Substitutions in a minibinder against Burkholderia H-NS

The target is an H-NS histone family protein from Burkholderia.

Target sequence: MTSKSYVELCAELEALQGQVEEARQAEMHQVVVEIRKRAEAYGLTAADIFGSLPRSGQRSRRAPAAVRYRDPDTGRTWSGRGRQPQWIAQAADREQYRVA

Starting binder sequence: SQQQQQQRADEAMERELKNVLRNLDRLEKRVKAQKASGPSAERQRQQLEFLAEAREYFLEPYEWTQRVMRRRRRARARANQ

This is the structural model for those sequences.
Amino acid sequence: MTSKSYVELCAELEALQGQVEEARQAEMHQVVVEIRKRAEAYGLTAADIFGSLPRSGQRSRRAPAAVRYRDPDTGRTWSGRGRQPQWIAQAADREQYRVA
Amino acid sequence: SQQQQQQRADEAMERELKNVLRNLDRLEKRVKAQKASGPSAERQRQQLEFLAEAREYFLEPYEWTQRVMRRRRRARARANQ
């Protein structure tokens, strides 16, 4: 059975079109991952290239509060008032995150 | 529906690539405006070289996506005549 029917060829075409789209997205994803890593090595932020991450506090829907603690790895902040965030609650010594 | 899904995927990809290219241009201008001397000037030069390389990575897929989208529009217009 070396030749294929019209119906079989149409099904293979649909499958290939899906594979091409998946490959395009995977290759673009790999480029994005690599560019993110290299940007950090040069002191550039990925948000400046790919957008959408709010600057600390301002792009969020709430008004900024006075910041007392900051996680230097993620940039998350906490005013010291209200319920503790999990990254503070899990810290053995939260004074290491203190900024004011 | 399959052709509509492909059209939406193409449009989303084109928008994302256009946004990335615009952001690279803005970032390049910001880096060029920084005053730098000594080792900081070398880092600035490396930053500008990296940004130019990143633009090359995204420019080709963006133009390719635009060519694909134009070809599909022309095919649809001919089918409607």
């Amino acid at each position: 059975m070396t030749s294929k029917s019209y119906v079989e060829l149409c099904a293979e075409l649909e499958a290939l079109q899906g594979q091409v789209e998946e490959a395009r997205q995977a290759e673009m994803h790999q480029v994005v991952v690599e560019i993110r890593k290299r940007a950090e090595a040069y002191g550039l932020t990925a948000a400046d290239i790919f957008g959408s991450l709010p600057r600390s506090g301002q792009r969020s829907r709430r008004a900024p509060a006075a910041v007392r603690y900051r996680d230097p790895d993620t940039g998350r902040t906490w005013s010291g008032r209200g319920r503790q965030p999990q990254w503070i609650a899990q810290a053995a010594d939260r004074e290491q995150y203190r900024v004011a | 529906s399959q052709q509509q899904q492909q059209q939406r995927a193409d449009e989303a990809m084109e928008r994302e690539l256009k946004n990335v290219l615009r952001n690279l241009d803005r970032l390049e201008k910001r880096v060029k405006a920084q005053k730098a001397s000594g080792p900081s000037a070398e880092r600035q030069r490396q930053q500008l070289e990296f940004l130019a390389e990143a633009r090359e990575y995204f420019l080709e897929p963006y133009e390719w996506t635009q060519r694909v989208m134009r070809r599909r529009r022309r095919a649809r217009a001919r089918a409607n005549q």

All structures and binding changes here come from a computer model assessing predicted interfaces, and none is measured.

The first mutant, V20S/F50Y, is predicted to weaken binding greatly. In the starting design, binder Val20 touches the target's Phe50, while the binder's own Phe50 lies among target Ile35, Arg38, Ala39, Tyr42, Leu44 and Ile49. The mutant cannot be placed reliably on the target. Both substitutions put a hydroxyl in mostly nonpolar surroundings, where shedding water may be costly, but their effects cannot be separated. The starting design remains the incumbent.

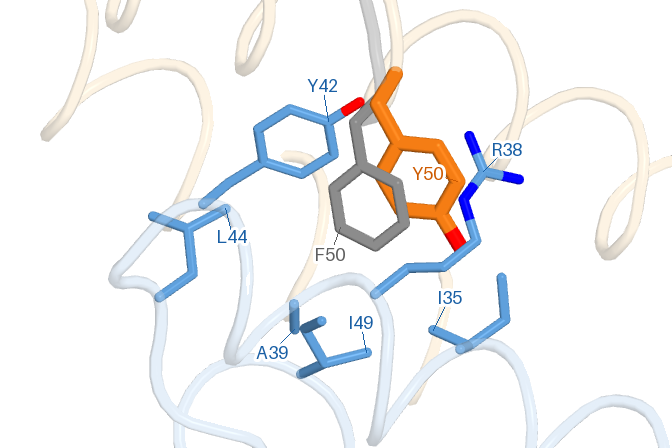
F50Y, overlaid on the earlier pose near target Ile35, Tyr42, Leu44 and Ile49, with the old side chain gray, the new one orange and target residues blue. Throughout, dashed lines are the polar contacts of just the one model drawn; the discussion ignores those that don't recur across predictions.

L27V/W64H is expected to enhance affinity. On the binder's first helix, Leu27 touches target Leu44 and Asp48, whereas the shorter valine keeps only Asp48. On the second helix, Trp64 rests against target Arg24, but histidine finds no lasting partner. Binder Ala54, meanwhile, gains contact with target Ile35. Smaller side chains may let the helices settle better, though the contacts do not clearly explain the gain. Both substitutions enter the incumbent.

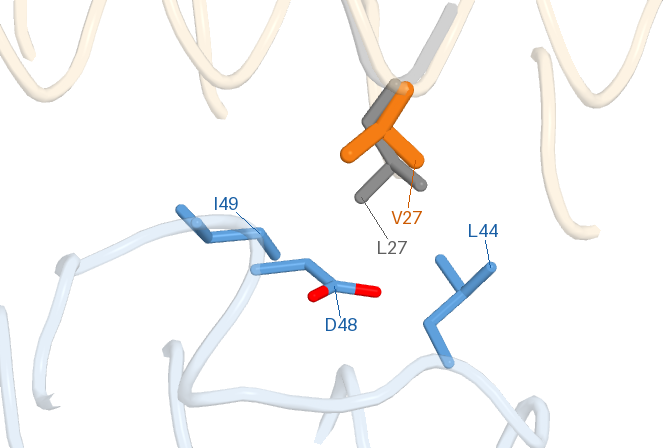
L27V beside target Leu44, Asp48 and Ile49.

The calculation disfavors F58L/P61M. Binder Phe58 spreads across a hydrophobic patch of target Met28, Val31, Val32, Ile35 and Phe50, of which leucine reaches only Ile35. Methionine at 61 keeps proline's contact with target Met28. Losing the broad aromatic ring is the likelier cause, and a new salt bridge from binder Arg72 to target Glu21 apparently cannot compensate. The incumbent stands.

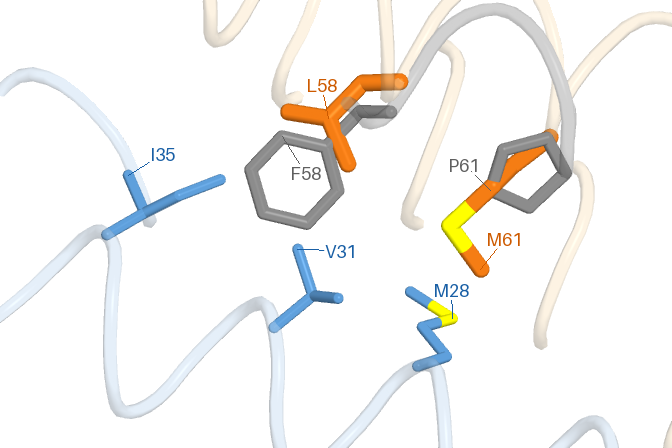
F58L/P61M near target Met28, Val31 and Ile35, with the old binder superimposed on the new pose.

With L17K/Q46T, predicted affinity drops sharply, and the pair is discarded. In the incumbent, binder Leu17 meets target Met28 and binder Gln46 lies against target Tyr42. The mutant has no dependable modelled arrangement. Lysine brings charge to a nonpolar contact, while threonine is shorter than glutamine and less comfortable in a helix, so either could be responsible.

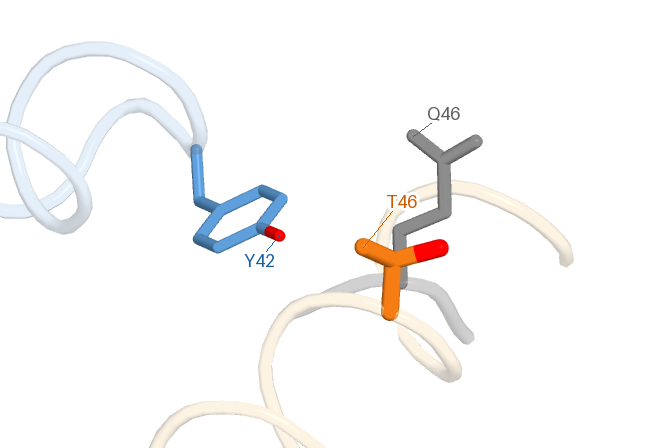
Q46T next to target Tyr42.

V20F/P61S leaves predicted binding essentially unchanged. Phenylalanine at 20 keeps the contact with target Phe50 and also reaches target Val32. At 61, proline's contact with target Met28 gives way to a backbone hydrogen bond with target Arg24. Binder His64, Val68 and Arg71 engage target Glu21 or Gln17, but binder Asp10 loses its salt bridge to target Arg24, and binder Phe58 leaves target Val31. Gains and losses may cancel, and the incumbent is retained.

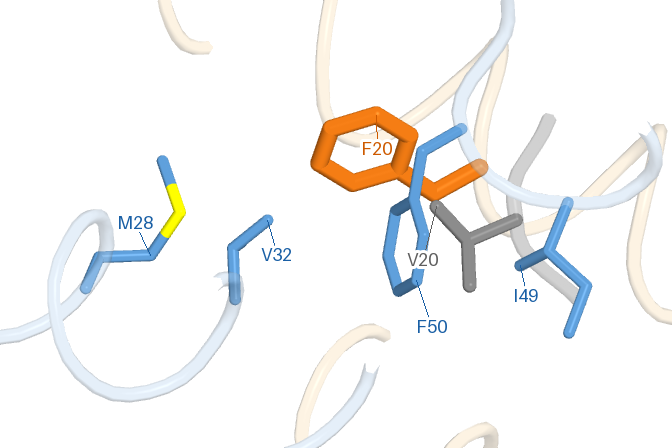
V20F among target Met28, Val32, Ile49 and Phe50.

E16K/V20I is favored by the calculation. Binder Glu16 has no consistent target contact, whereas lysine lies against target Met28, presumably through its hydrocarbon stem. Isoleucine at 20 preserves the contact with target Phe50 and may fill the space better than valine. Binder Pro61 loses touch with target Met28. The credit cannot be divided between the substitutions, and both are carried forward.

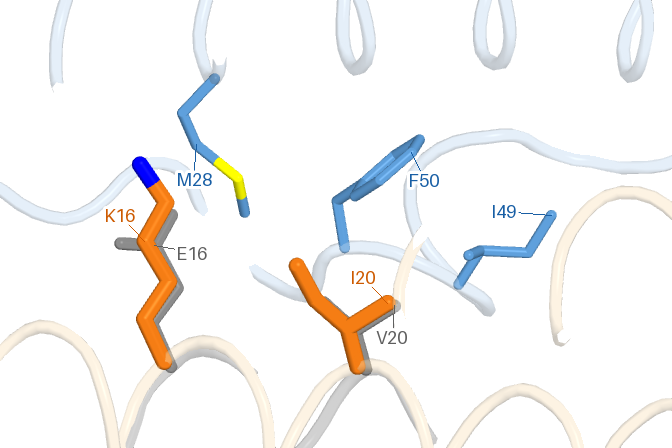
E16K/V20I with target Met28, Ile49 and Phe50.

L17F/L51A is expected to reduce affinity substantially. Phenylalanine at 17 still meets target Met28, but alanine at 51 loses leucine's contact with target Leu44. Binder Asp10 and Met13 come away from target Arg24, and Met13 from target Met28. New contacts elsewhere include binder Val27 with target Leu44. A gap at 51, extra bulk at 17, or both may disturb the fit, so the incumbent is kept.

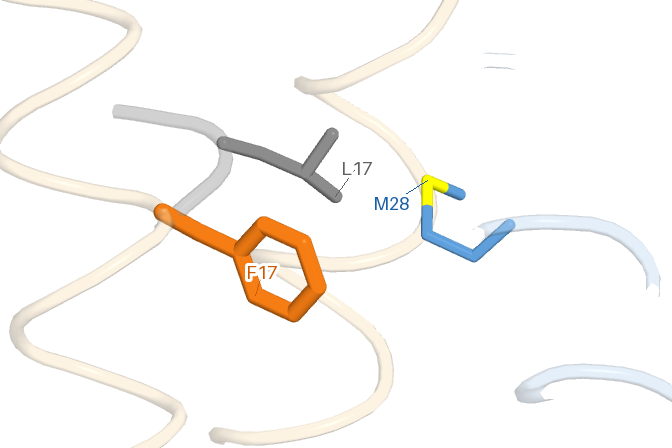
L17F against target Met28.

For K16I/F50W, the calculation predicts much weaker binding. The incumbent has Lys16 against target Met28 and its Phe50 against target Ile35, Arg38, Ala39, Tyr42 and Leu44, but the mutant yields no trustworthy complex. Tryptophan may be too large for that site, which would fit the earlier tyrosine result, although isoleucine at 16 could contribute. Neither is adopted.

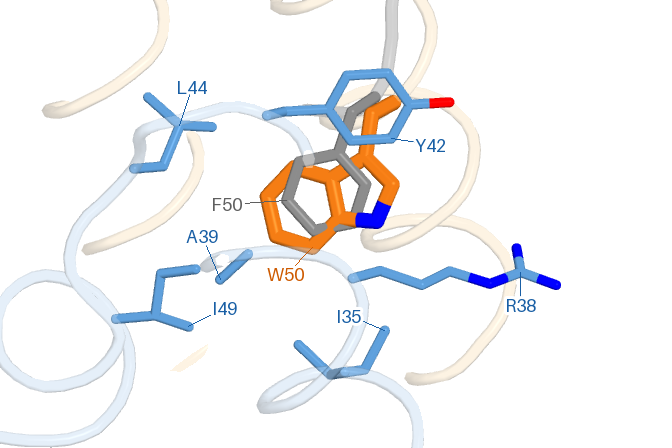
F50W amid target Ile35, Arg38, Ala39, Tyr42, Leu44 and Ile49.

R43F/Q47N is strongly disfavored. Binder Arg43 only grazes target Tyr42, whereas binder Gln47 hydrogen-bonds to that residue's backbone and touches target Leu44. How the mutant would sit is uncertain. Asparagine has the same amide as glutamine on a shorter stem and may fail to reach the backbone, but a role for the exposed phenylalanine cannot be excluded. The incumbent stays.

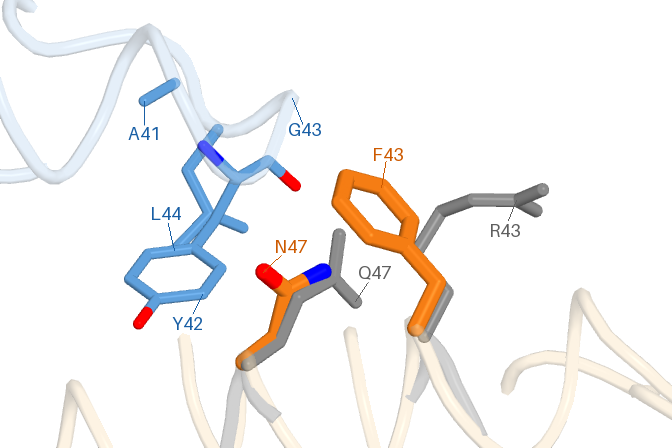
R43F/Q47N, overlaid on the earlier pose near target Ala41, Tyr42, Gly43 and Leu44.

A large loss of affinity is predicted for I20A/R30W, which is also set aside. Binder Ile20 contacts target Phe50, and binder Arg30 forms a salt bridge with target Asp48. No reliable pose emerges for the mutant, but alanine offers little hydrophobic surface and tryptophan cannot supply the positive charge. Either change could loosen the first helix's hold.

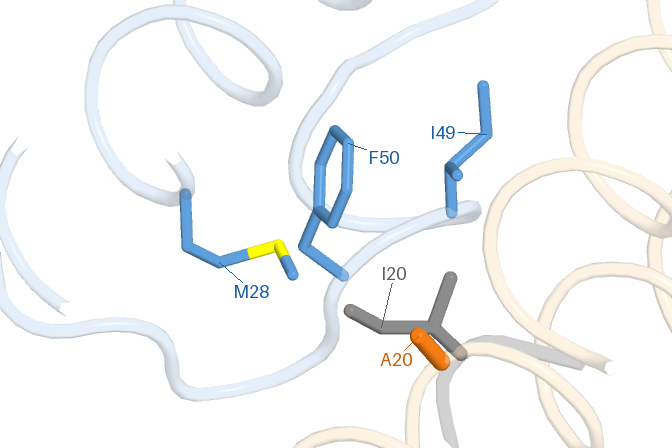
I20A near target Met28, Ile49 and Phe50.

F50L/L51V is predicted to weaken binding markedly. Leucine at 50 keeps target Ile35, Arg38, Ala39 and Tyr42 but misses Leu44, which valine at 51 also fails to reach. Binder Val27 picks up that target residue, while contacts with target Arg24 and Ile35 are lost elsewhere. The smaller pair probably underfills the hydrophobic center, showing why nonpolar residues are not freely interchangeable. The incumbent is unchanged.

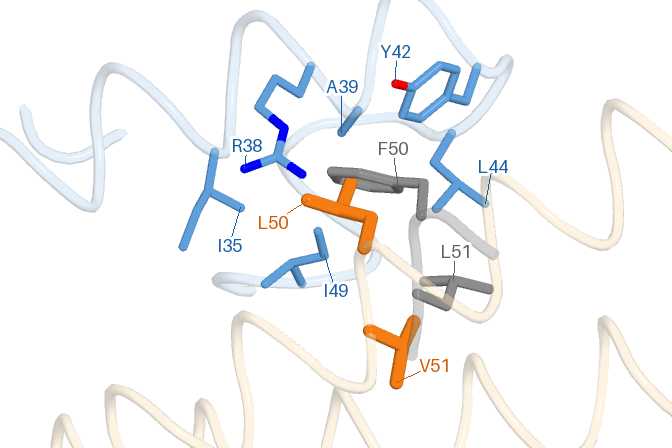
F50L/L51V with target Ile35, Arg38, Ala39, Tyr42, Leu44 and Ile49.

D10W/Q47R should reduce affinity, according to the calculation. Binder Asp10 sits near the like charge of target Glu21 but forms a salt bridge with target Arg24. Tryptophan gives up both interactions and leans on Glu21 instead. Arginine at 47 retains glutamine's hydrogen bond to the target Tyr42 backbone and its contact with target Leu44. The lost bridge may matter, though the cost could also lie in accommodating either larger residue. The pair is dropped.

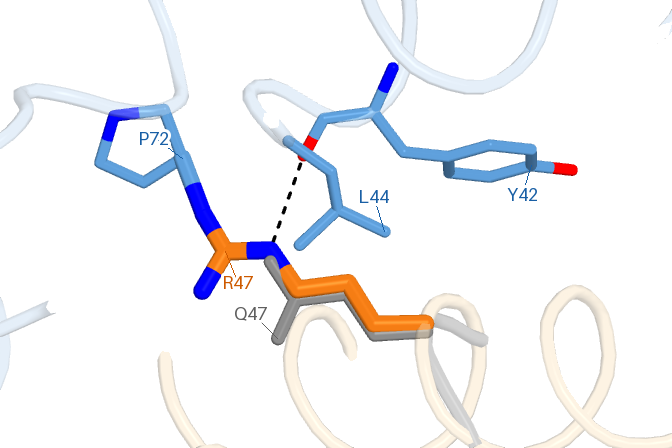
Q47R near target Tyr42, Leu44 and Pro72, with the old binder superimposed on the new pose.

The calculation heavily disfavors N23Q/Q46E, leaving the incumbent in place. Binder Asn23 touches target Ile49 and hydrogen-bonds to its backbone. The longer glutamine touches target Ile49 and Gly51 but loses the bond, suggesting that length matters here. Glutamate at 46 still meets target Tyr42, though its added charge may be unwelcome, and binder Gln47 slips away from target Leu44.

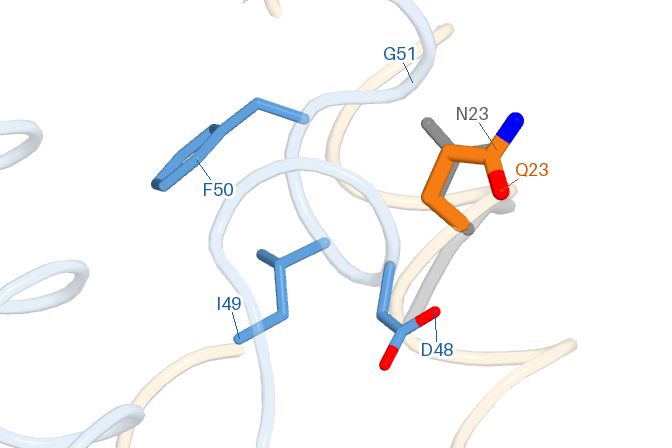
N23Q beside target Asp48, Ile49, Phe50 and Gly51.

Q46M/A54L is expected to lower affinity considerably. Methionine at 46 keeps the contact with target Tyr42, and leucine at 54 keeps that with target Ile35. However, binder Phe50 loses target Ile35, and binder Asp10 and Met13 lose target Arg24. Leucine may act as a wedge where alanine allows a close approach, although the methionine is not tested alone. Neither is retained.

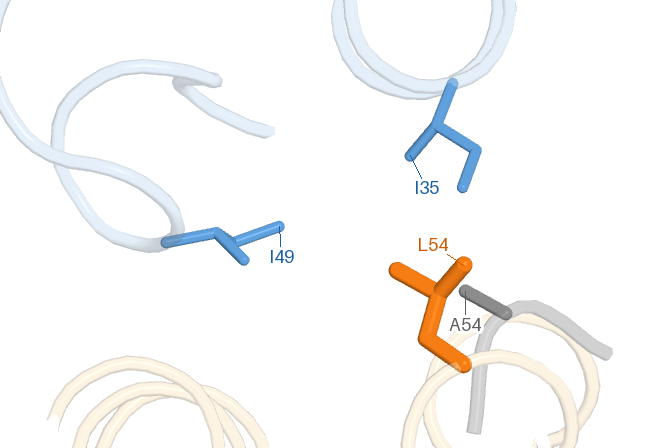
A54L near target Ile35 and Ile49.

P61Q/T65Q is predicted to strengthen binding. In the incumbent, Pro61 has no persistent target contact and Thr65 only brushes target Arg24. Both glutamines hydrogen-bond to Arg24, and Gln61 also lies against it and target Met28. Binder His64 now touches target Arg24 and hydrogen-bonds to target Glu21, which binder Val68 also meets. These gains appear to outweigh the release of target Arg24 by binder Asp10 and Met13, and of target Ile35 by binder Ala54. Removing proline may also steady the helix, but the methionine and serine mutants suggest that this alone is not enough. This mutant becomes the incumbent.

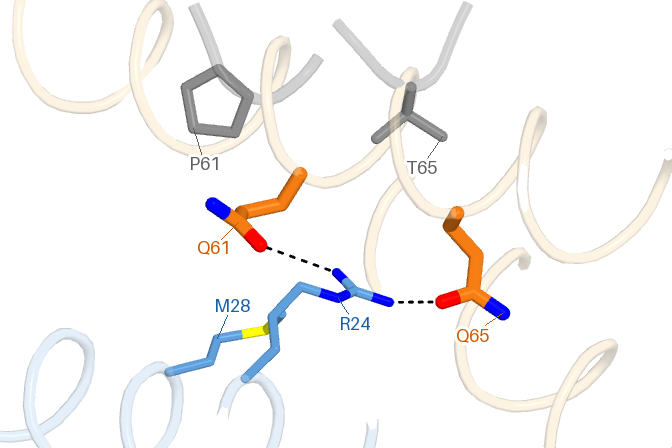
P61Q/T65Q with target Arg24 and Met28.

R43V/Y57W is disfavored by the calculation. Valine at 43, like arginine, only skims target Tyr42, and the faint contact with target Gly43 disappears. Tryptophan at 57 meets target Met28 and Val31, just as tyrosine does. Such similar contacts do not explain the decline, and the incumbent is kept.

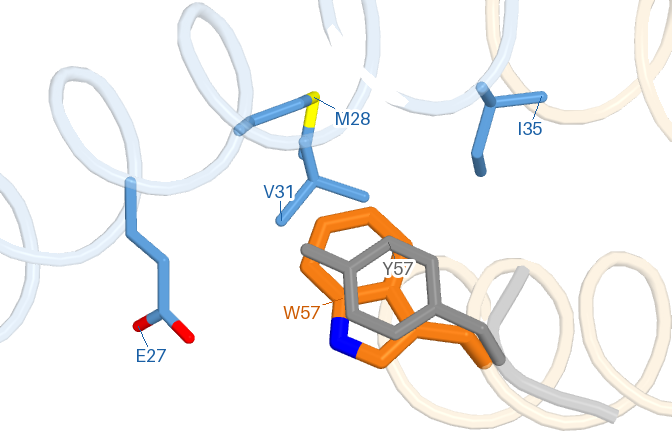
Y57W near target Glu27, Met28, Val31 and Ile35.

The best design overall carries E16K/V20I/L27V/P61Q/W64H/T65Q and is predicted to bind much more strongly than the starting design, with a confidently modelled interface.

Final binder sequence: SQQQQQQRADEAMERKLKNILRNLDRVEKRVKAQKASGPSAERQRQQLEFLAEAREYFLEQYEHQQRVMRRRRRARARANQ

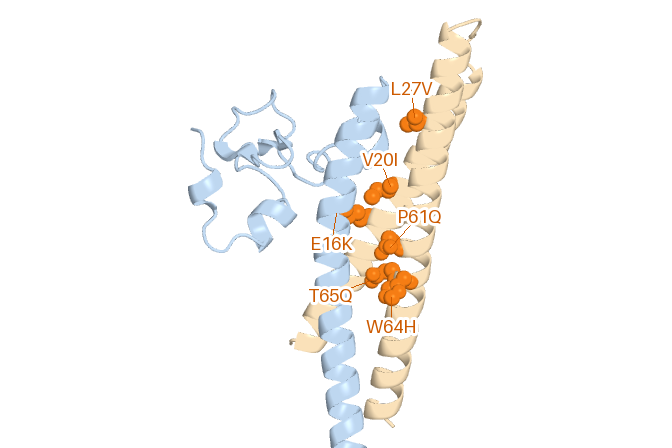
The final complex, with the target pale blue, the binder pale orange and the side chains that differ from the start as orange spheres.

The predictions favor a binder that closely covers the target's hydrophobic surface, from Met28 through Ile35 to Leu44, Ile49 and Phe50. On the binder, that means phenylalanine at 50 and 58, leucine at 51 and a sizeable hydrophobic residue such as isoleucine at 20. Binder Leu24 and Tyr57 extend the coverage, and a small residue seems to suit 54. Because every mutant pairs substitutions, these preferences for individual positions remain inferences.

Around that center, the predictions favor polar side chains of suitable reach. Binder Asn23 and Gln47 bond to the target backbone at Ile49 and Tyr42, with Gln46 alongside that tyrosine. Binder Arg30 and Glu53 pair with target Asp48 and Arg38, respectively. Glutamines at 61 and 65 engage target Arg24, while binder His64 and Arg71 reach target Glu21 and Gln17.

The calculation argues against replacing binder Phe50 with tyrosine, tryptophan or leucine, shrinking 51 or 58, placing serine or alanine at 20, or adding bulk at 54. It also counsels against replacing binder Leu17 or Gln46, changing the length of binder Asn23 or Gln47, or giving up the positive charge at 30.